# Antibody Fv design against a HigA family antidote protein

The target is a HigA family addiction module antidote protein from an unclassified Rhodospirillales bacterium. The sequence used may be one domain of it.

Target sequence: MTTALSSMHPGEFLREVVLPEAGVSKTQIAERLGLSRQSLHAILSERTPVTAKVALKLGRLFGNSPQFWLNLQAEYDVETLSQEMRKELKRIRPILPHAA

Starting Fv: VH: QVQLVQSGGEVKKPGASVKVSCKASGYTFDDYRISWVRQAPGQGLEWMGWILPASGLTNYEQKFQGRVTMTTDTSTGTAYMELRSLTSDDTAVYYCARGLKLEFFPSAAGVFDVWGQGTTVTVSS VL: DIQLTQSPDSLAVSLGERATINCKSSQSLYHKYFNLNFLAWYQQKPGQPPKLLIYWASTRHSGVPDRFSGSGSGTDFTLTISSLQAEDVAVYYCQQTRSRPYTFGGGTKVDIK

The two are predicted to dock like this:
Amino acid sequence: MTTALSSMHPGEFLREVVLPEAGVSKTQIAERLGLSRQSLHAILSERTPVTAKVALKLGRLFGNSPQFWLNLQAEYDVETLSQEMRKELKRIRPILPHAA
Amino acid sequence: QVQLVQSGGEVKKPGASVKVSCKASGYTFDDYRISWVRQAPGQGLEWMGWILPASGLTNYEQKFQGRVTMTTDTSTGTAYMELRSLTSDDTAVYYCARGLKLEFFPSAAGVFDVWGQGTTVTVSS
Amino acid sequence: DIQLTQSPDSLAVSLGERATINCKSSQSLYHKYFNLNFLAWYQQKPGQPPKLLIYWASTRHSGVPDRFSGSGSGTDFTLTISSLQAEDVAVYYCQQTRSRPYTFGGGTKVDIK
Repeated sequence: MTTALSSMHPGEFLREVVLPEAGVSKTQIAERLGLSRQSLHAILSERTPVTAKVALKLGRLFGNSPQFWLNLQAEYDVETLSQEMRKELKRIRPILPHAA
Repeated sequence: QVQLVQSGGEVKKPGASVKVSCKASGYTFDDYRISWVRQAPGQGLEWMGWILPASGLTNYEQKFQGRVTMTTDTSTGTAYMELRSLTSDDTAVYYCARGLKLEFFPSAAGVFDVWGQGTTVTVSS
Repeated sequence: DIQLTQSPDSLAVSLGERATINCKSSQSLYHKYFNLNFLAWYQQKPGQPPKLLIYWASTRHSGVPDRFSGSGSGTDFTLTISSLQAEDVAVYYCQQTRSRPYTFGGGTKVDIK
């Protein structure tokens, strides 16, 4: 279930899956979430993360758990930053054996 | 133990309105969408719309927009569907149904795991 | 709107034999973000509401006997009753939940031969 979702910014999921299902305007969603339209746009454009506060609001409005949004954001960040930080991470030597 | 219990059948004249109630028990009412589905005599099933009780967010099938209002009373765990400007084509059994709740996929709420017993609405002159 | 066509309209099967019901969708029910096909199957007996059997094409709902199975992908789906029992006489409906409005097939009546 998680393969395609694990590489997806939560803004993409909100834009491409949730908003079409809900059938409401971006203006109505921003109002209902208590967000400026600019803040919502930044999330939908994948420029800013979904924070815990926003995840709670999204869960209340759409009925999925706040943890769903946070997990999606965390998986996206780990995937993206692992690639960007590859050299830096190689310089960090393990102290404990890696789990299999 | 999860139950949806609907109000009793009604006979209406054309042009009237009907409001059907759906009392939920045995689960956290706010967390699940409630859909309304109707079935005309000898016919198949027709989805009318859903409501998410926690937010009041609704979505109506296009043919019912303007004629239907779905509401909830979260203090009693009751959903309501009002259909206005009735015609004989609205004669049907009306069901409320609970959508599945999956932590990560709201549109799974289109799958109905618990149904009310149905409310027969007859529209005749 | 996505339209679902069920076949056959009615089916008579001897007790203990296999019953096969088909559902064809006018559009793909595959959702790439979930890698799932959004089709459900319901059973309805006279005077009763529908009862959920299968969702996501092949996932059996809790409490549904294992003689009921679903298969298929994209636009072509099948409900199979591997060994028909007397209590399986009913009308069976497919439903798509890929996109609103959530539409149902026309139904397949299953009887004992």

The site spans the N-terminal loop (M1 to M8), a helical stretch from E12 to A22, R32 on another helix, and a helix end and loop from G59 to S65. Binder residues are marked HC (heavy chain) or LC (light chain) and numbered sequentially along each chain; unmarked residues are the target's.

Every structure and verdict on binding here comes from computed models, and none from measurement. Each variant is built on, and compared with, the incumbent, the best design so far.

## LC Y33H

LC Y33, in CDR-L1, lies against M8, E12, E16 and V17 and hydrogen-bonds to E12. Substituting histidine is expected to hurt. The model cannot place this variant reliably. The smaller ring may cover too little of the patch in this setting.

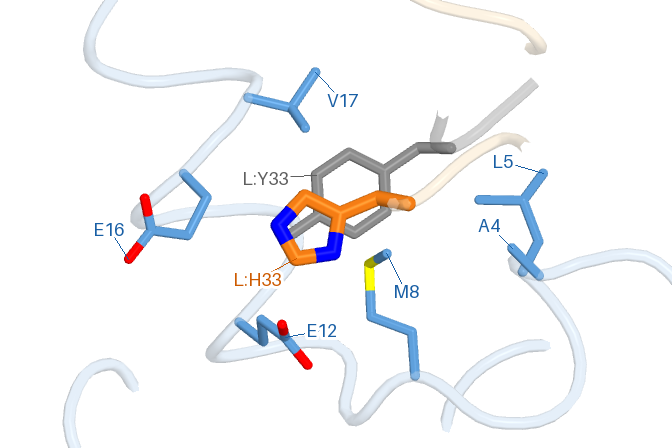
LC Y33H near target M8, E12, E16 and V17, with the old side chain gray, the new one orange and target residues blue. Only one of the repeated predictions is pictured each time, with dashes for its possible hydrogen bonds; the text counts only contacts that most of the models share.

## HC D30S, HC L57F, LC K32A, LC F34M

HC D30 grazes R60, and LC K32 grazes A4. HC L57 rests on F62, and LC F34 on L5 and F13. Together the substitutions are expected to hurt, and no dependable pose emerges. Reshaping two hydrophobic contacts may be the cost, but no single substitution can be blamed.

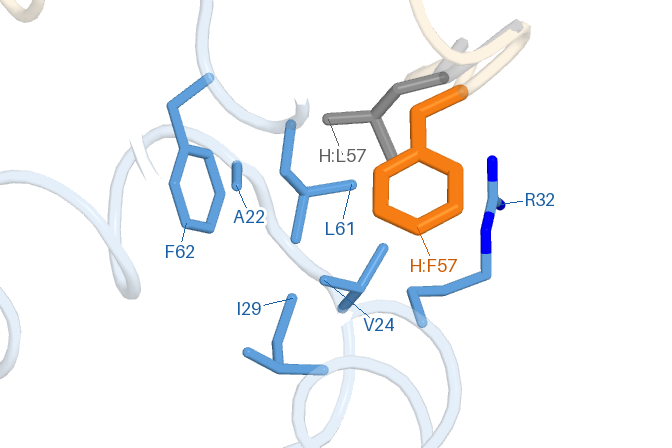
HC L57F near target A22, V24, L61 and F62.

## HC S55T, HC F104H, LC Y33W, LC L36Q

HC S55, in CDR-H2, makes a backbone hydrogen bond to R32, bonds to the L61 backbone and sits against L61. HC F104 touches F68, LC L36 touches M1, and LC Y33 covers the patch around E12. This combination is also expected to hurt. Its placement is uncertain; added bulk at HC 55 and LC 33, or polar groups in place of hydrophobic ones, could be responsible.

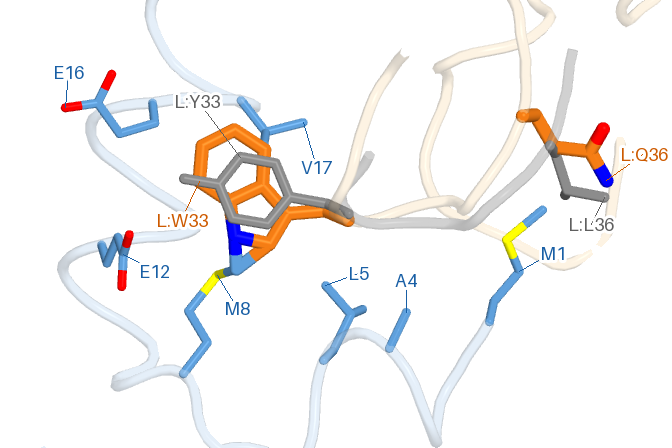
LC Y33W and LC L36Q near target M1, M8, E12, E16 and V17.

## HC K101D, HC V111I, LC L36K, LC P101H

Of these residues, only LC L36 has a steady target contact, with M1. The set is expected to make little difference, so the incumbent stays. None of the new side chains holds a contact, and HC N59 loses its hydrogen bond to the A22 backbone. Neither that bond nor the M1 contact appears essential here.

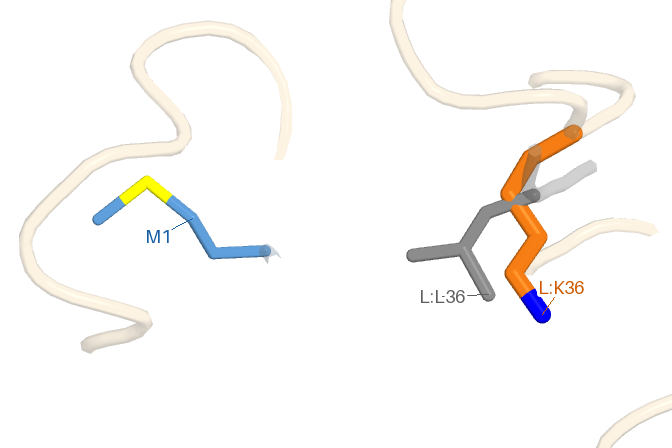
LC L36K near target M1.

## LC Y33S

Serine replaces the ring that spans M8, E12, E16 and V17. The expected effect is to hurt binding, and the complex is left without a trustworthy pose. Serine keeps a hydroxyl, but is probably too short to reach E12 or cover the hydrophobic side chains.

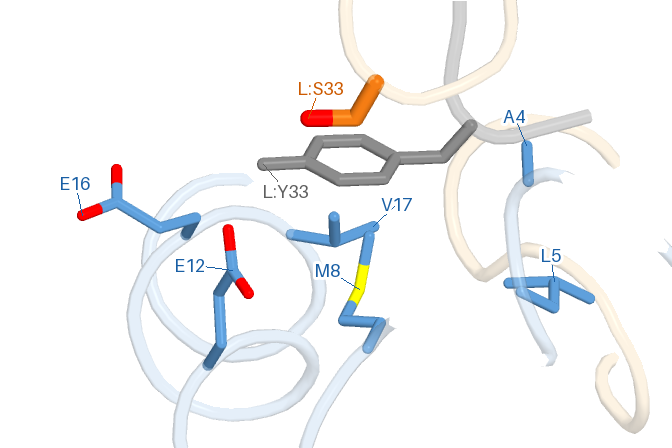
LC Y33S near target M8, E12, E16 and V17.

## HC N59H

HC N59 hydrogen-bonds to the A22 backbone. Histidine here is expected to hurt, and the model settles on no clear pose. Since an earlier variant loses this bond at little cost, a poorly fitting ring is a likelier cause than the bond alone.

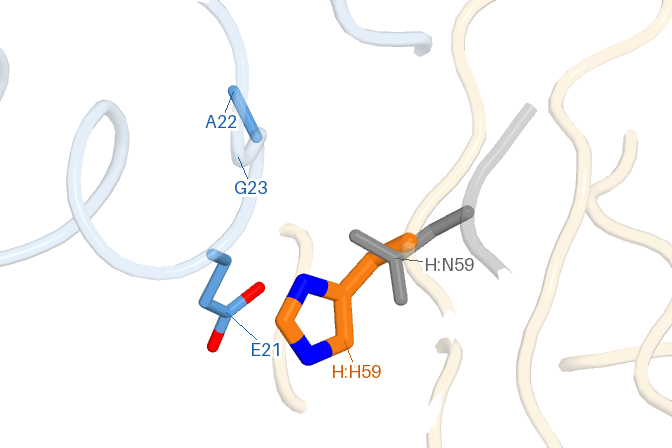
HC N59H near target E21, A22 and G23.

## LC W56F

LC W56, in CDR-L2, has no steady contact with the target. Trimming it to phenylalanine is expected to hurt. No reliable pose results, and the contacts do not explain why.

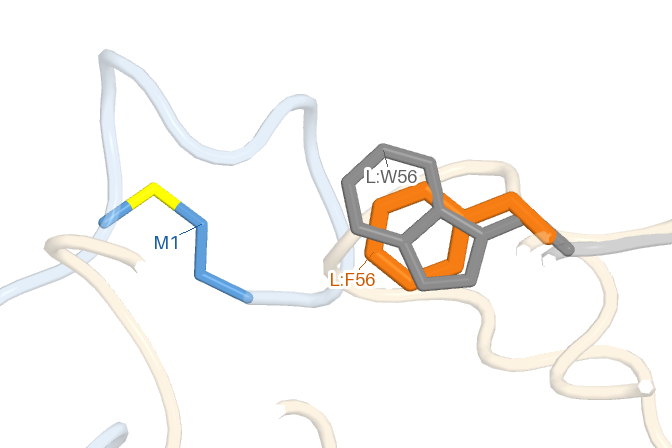
LC W56F near target M1.

## HC L52F

HC L52, in CDR-H2, leans on F62. Phenylalanine is expected to help, and this variant becomes the incumbent. The new ring reaches L61 and G63 as well as F62. A broader, flatter side chain probably covers this hydrophobic helix end more fully.

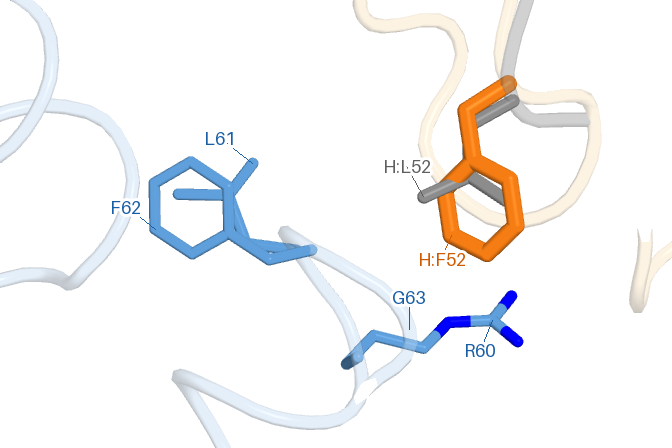
HC L52F near target R60, L61, F62 and G63.

## HC S107R

HC S107, in CDR-H3, only brushes E21. Arginine is expected to hurt badly, and the binder can no longer be placed with confidence. Although it could in principle pair with E21, the long, charged side chain may have no room beside F13 and V17.

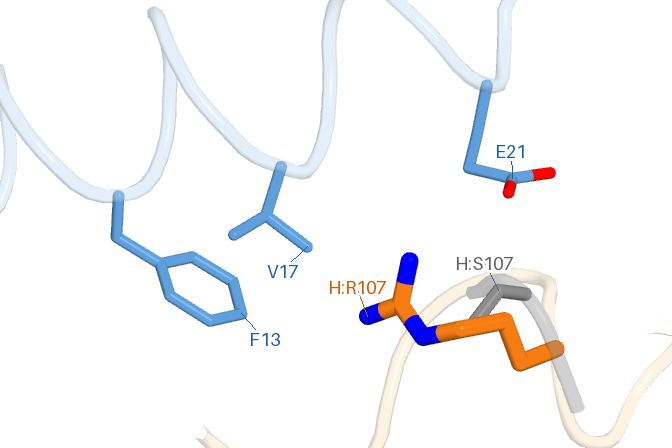
HC S107R near target F13, V17 and E21.

## HC R33Y

HC R33, in CDR-H1, forms a salt bridge with E21. The change to tyrosine is expected to help, and joins HC F52 in the incumbent. HC Y33 rests against F62 and hydrogen-bonds to its backbone. Elsewhere, HC F104 gains contact with M1, and HC F105 with V18 and E21. Aromatic packing and a closer CDR-H3 fit seem to outweigh the lost charge pair.

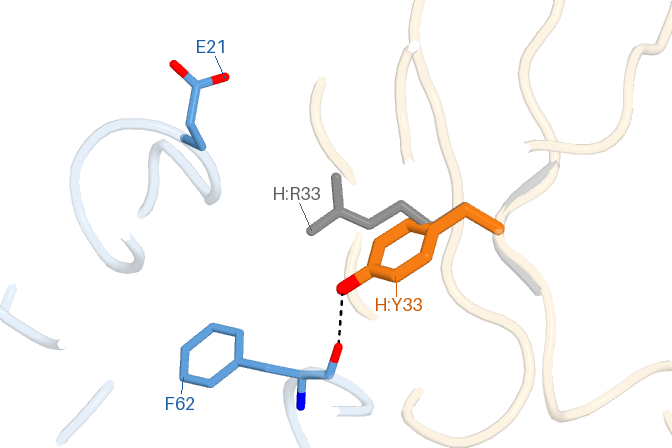
HC R33Y near target E21 and F62.

## HC A54G

In the incumbent, HC A54 has only a glancing contact with R60. Glycine is expected to leave binding about the same and is not kept. The light touch on R60 remains, while LC R100 loses a backbone hydrogen bond to E21. The methyl group probably contributes little.

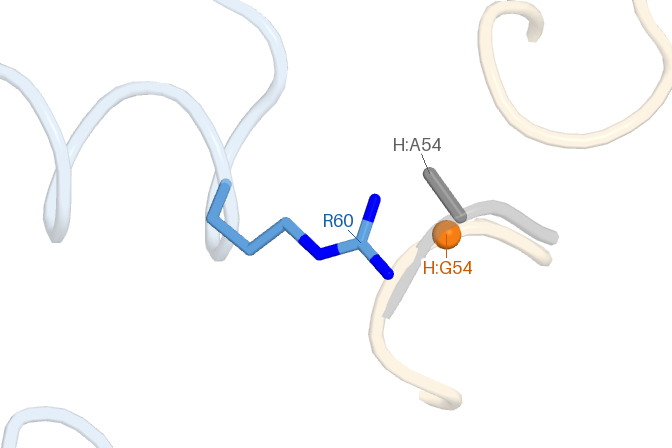
HC A54G near target R60.

## HC F52N, HC L57W, LC Y33L, LC R100F

HC F52 covers L61, F62 and G63, and HC L57 also meets F62. LC Y33 now touches L5 besides its earlier partners. LC R100, in CDR-L3, lies along E21 and hydrogen-bonds to the P20 and E21 backbone. Replacing them all is expected to hurt severely, with no credible pose. The set plausibly disrupts both packing and hydrogen bonding, though the effects cannot be separated.

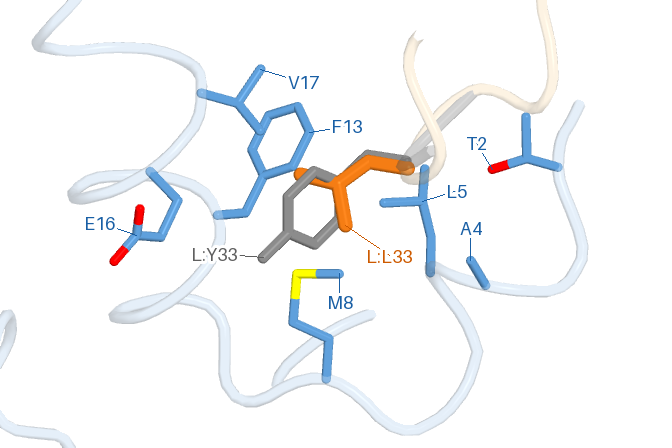
LC Y33L, with the variant laid onto the earlier design's pose, near target L5, M8, F13, E16 and V17.

## HC Y33R, HC L57Y, LC Y33H, LC R100K

HC Y33 and HC L57 both contact F62, LC Y33 bonds to E12, and LC R100 holds P20 and E21. This variant is expected to hurt greatly, and its pose is unresolved. Restoring HC R33 undoes an earlier gain, and lysine cannot copy arginine's hydrogen-bond geometry; either may contribute.

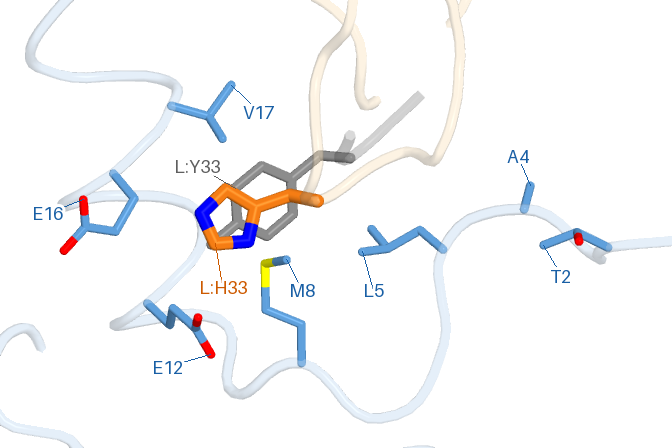
LC Y33H near target L5, M8, E12, E16 and V17.

## LC R98N

LC R98, in CDR-L3, makes only faint contact with E21. Little change is expected from asparagine, and the incumbent stands. The contact stays faint, while LC R100 gains a salt bridge with E21. That charge pair seems to bring no net benefit.

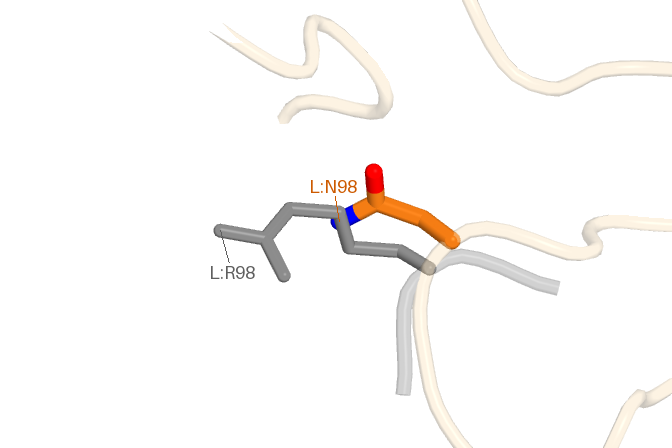
LC R98N, with no target residue close enough to be drawn.

## HC L102A, HC G110T, LC Y33H, LC F38M

HC L102, HC G110 and LC F38 have no steady target contacts. LC Y33 touches L5, M8, E12, E16 and V17. As a group the substitutions are expected to help, and all are carried forward.

LC H33 keeps the E12 hydrogen bond and the packing against M8 and V17. HC A102 skims F62, G63 and N64, while HC T110 and LC M38 make no steady contact. HC F104 leaves F68, and LC R100 loses its bond to the E21 backbone. The contacts do not clearly explain the gain, and no substitution can be credited alone. LC Y33H is expected to hurt on its own in the starting design, so its effect may depend on the surrounding loops.

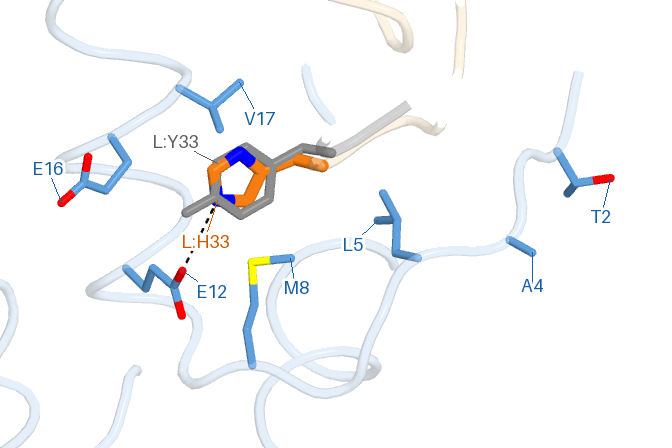
LC Y33H near target L5, M8, E12, E16 and V17.

## The resulting design

The best design overall carries HC R33Y, HC L52F, HC L102A, HC G110T, LC Y33H and LC F38M. It is predicted to bind far better than the start, with a confidently modelled interface.

Final Fv: VH: QVQLVQSGGEVKKPGASVKVSCKASGYTFDDYYISWVRQAPGQGLEWMGWIFPASGLTNYEQKFQGRVTMTTDTSTGTAYMELRSLTSDDTAVYYCARGLKAEFFPSAATVFDVWGQGTTVTVSS VL: DIQLTQSPDSLAVSLGERATINCKSSQSLYHKHFNLNMLAWYQQKPGQPPKLLIYWASTRHSGVPDRFSGSGSGTDFTLTISSLQAEDVAVYYCQQTRSRPYTFGGGTKVDIK

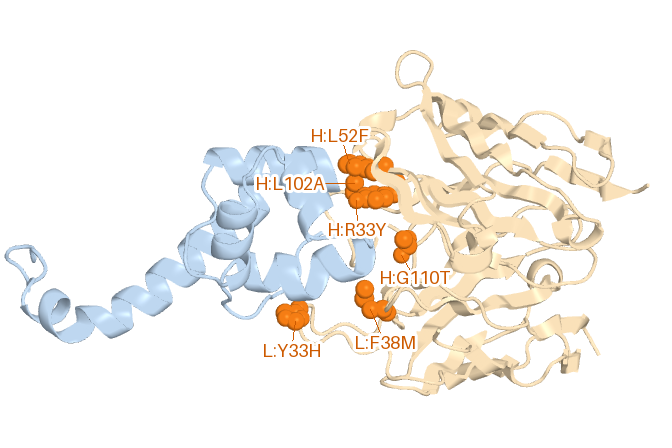
The whole final complex, with the target pale blue, the binder pale orange and side chains that differ from the start as orange spheres.

## What the target wants from a binder

The predictions favor aromatic cover around L61, F62 and G63: phenylalanine at HC 52, and tyrosine at HC 33, where it beats a salt bridge to E21. Beside them, the modelled interface keeps leucine at HC 57 and a small serine at HC 55.

Hydrophobic CDR-H3 residues fill out the site, with HC F105 against V18, E21, A22 and F62, HC P106 against V17 and E21, and HC F104 against M1. In CDR-L1, the favored designs have LC F34 on L5 and F13, and a ring at LC 33 that can hydrogen-bond to E12: tyrosine, or histidine in the final context. LC R100 and LC Y102 supply hydrogen bonds around P20 and E21.

The predictions argue against arginine at HC 107, serine at LC 33, histidine at HC 59 and phenylalanine at LC 56. Aromatics at HC 57 and replacements of LC R100 appear only in combinations expected to hurt, so they are suspect but untested alone.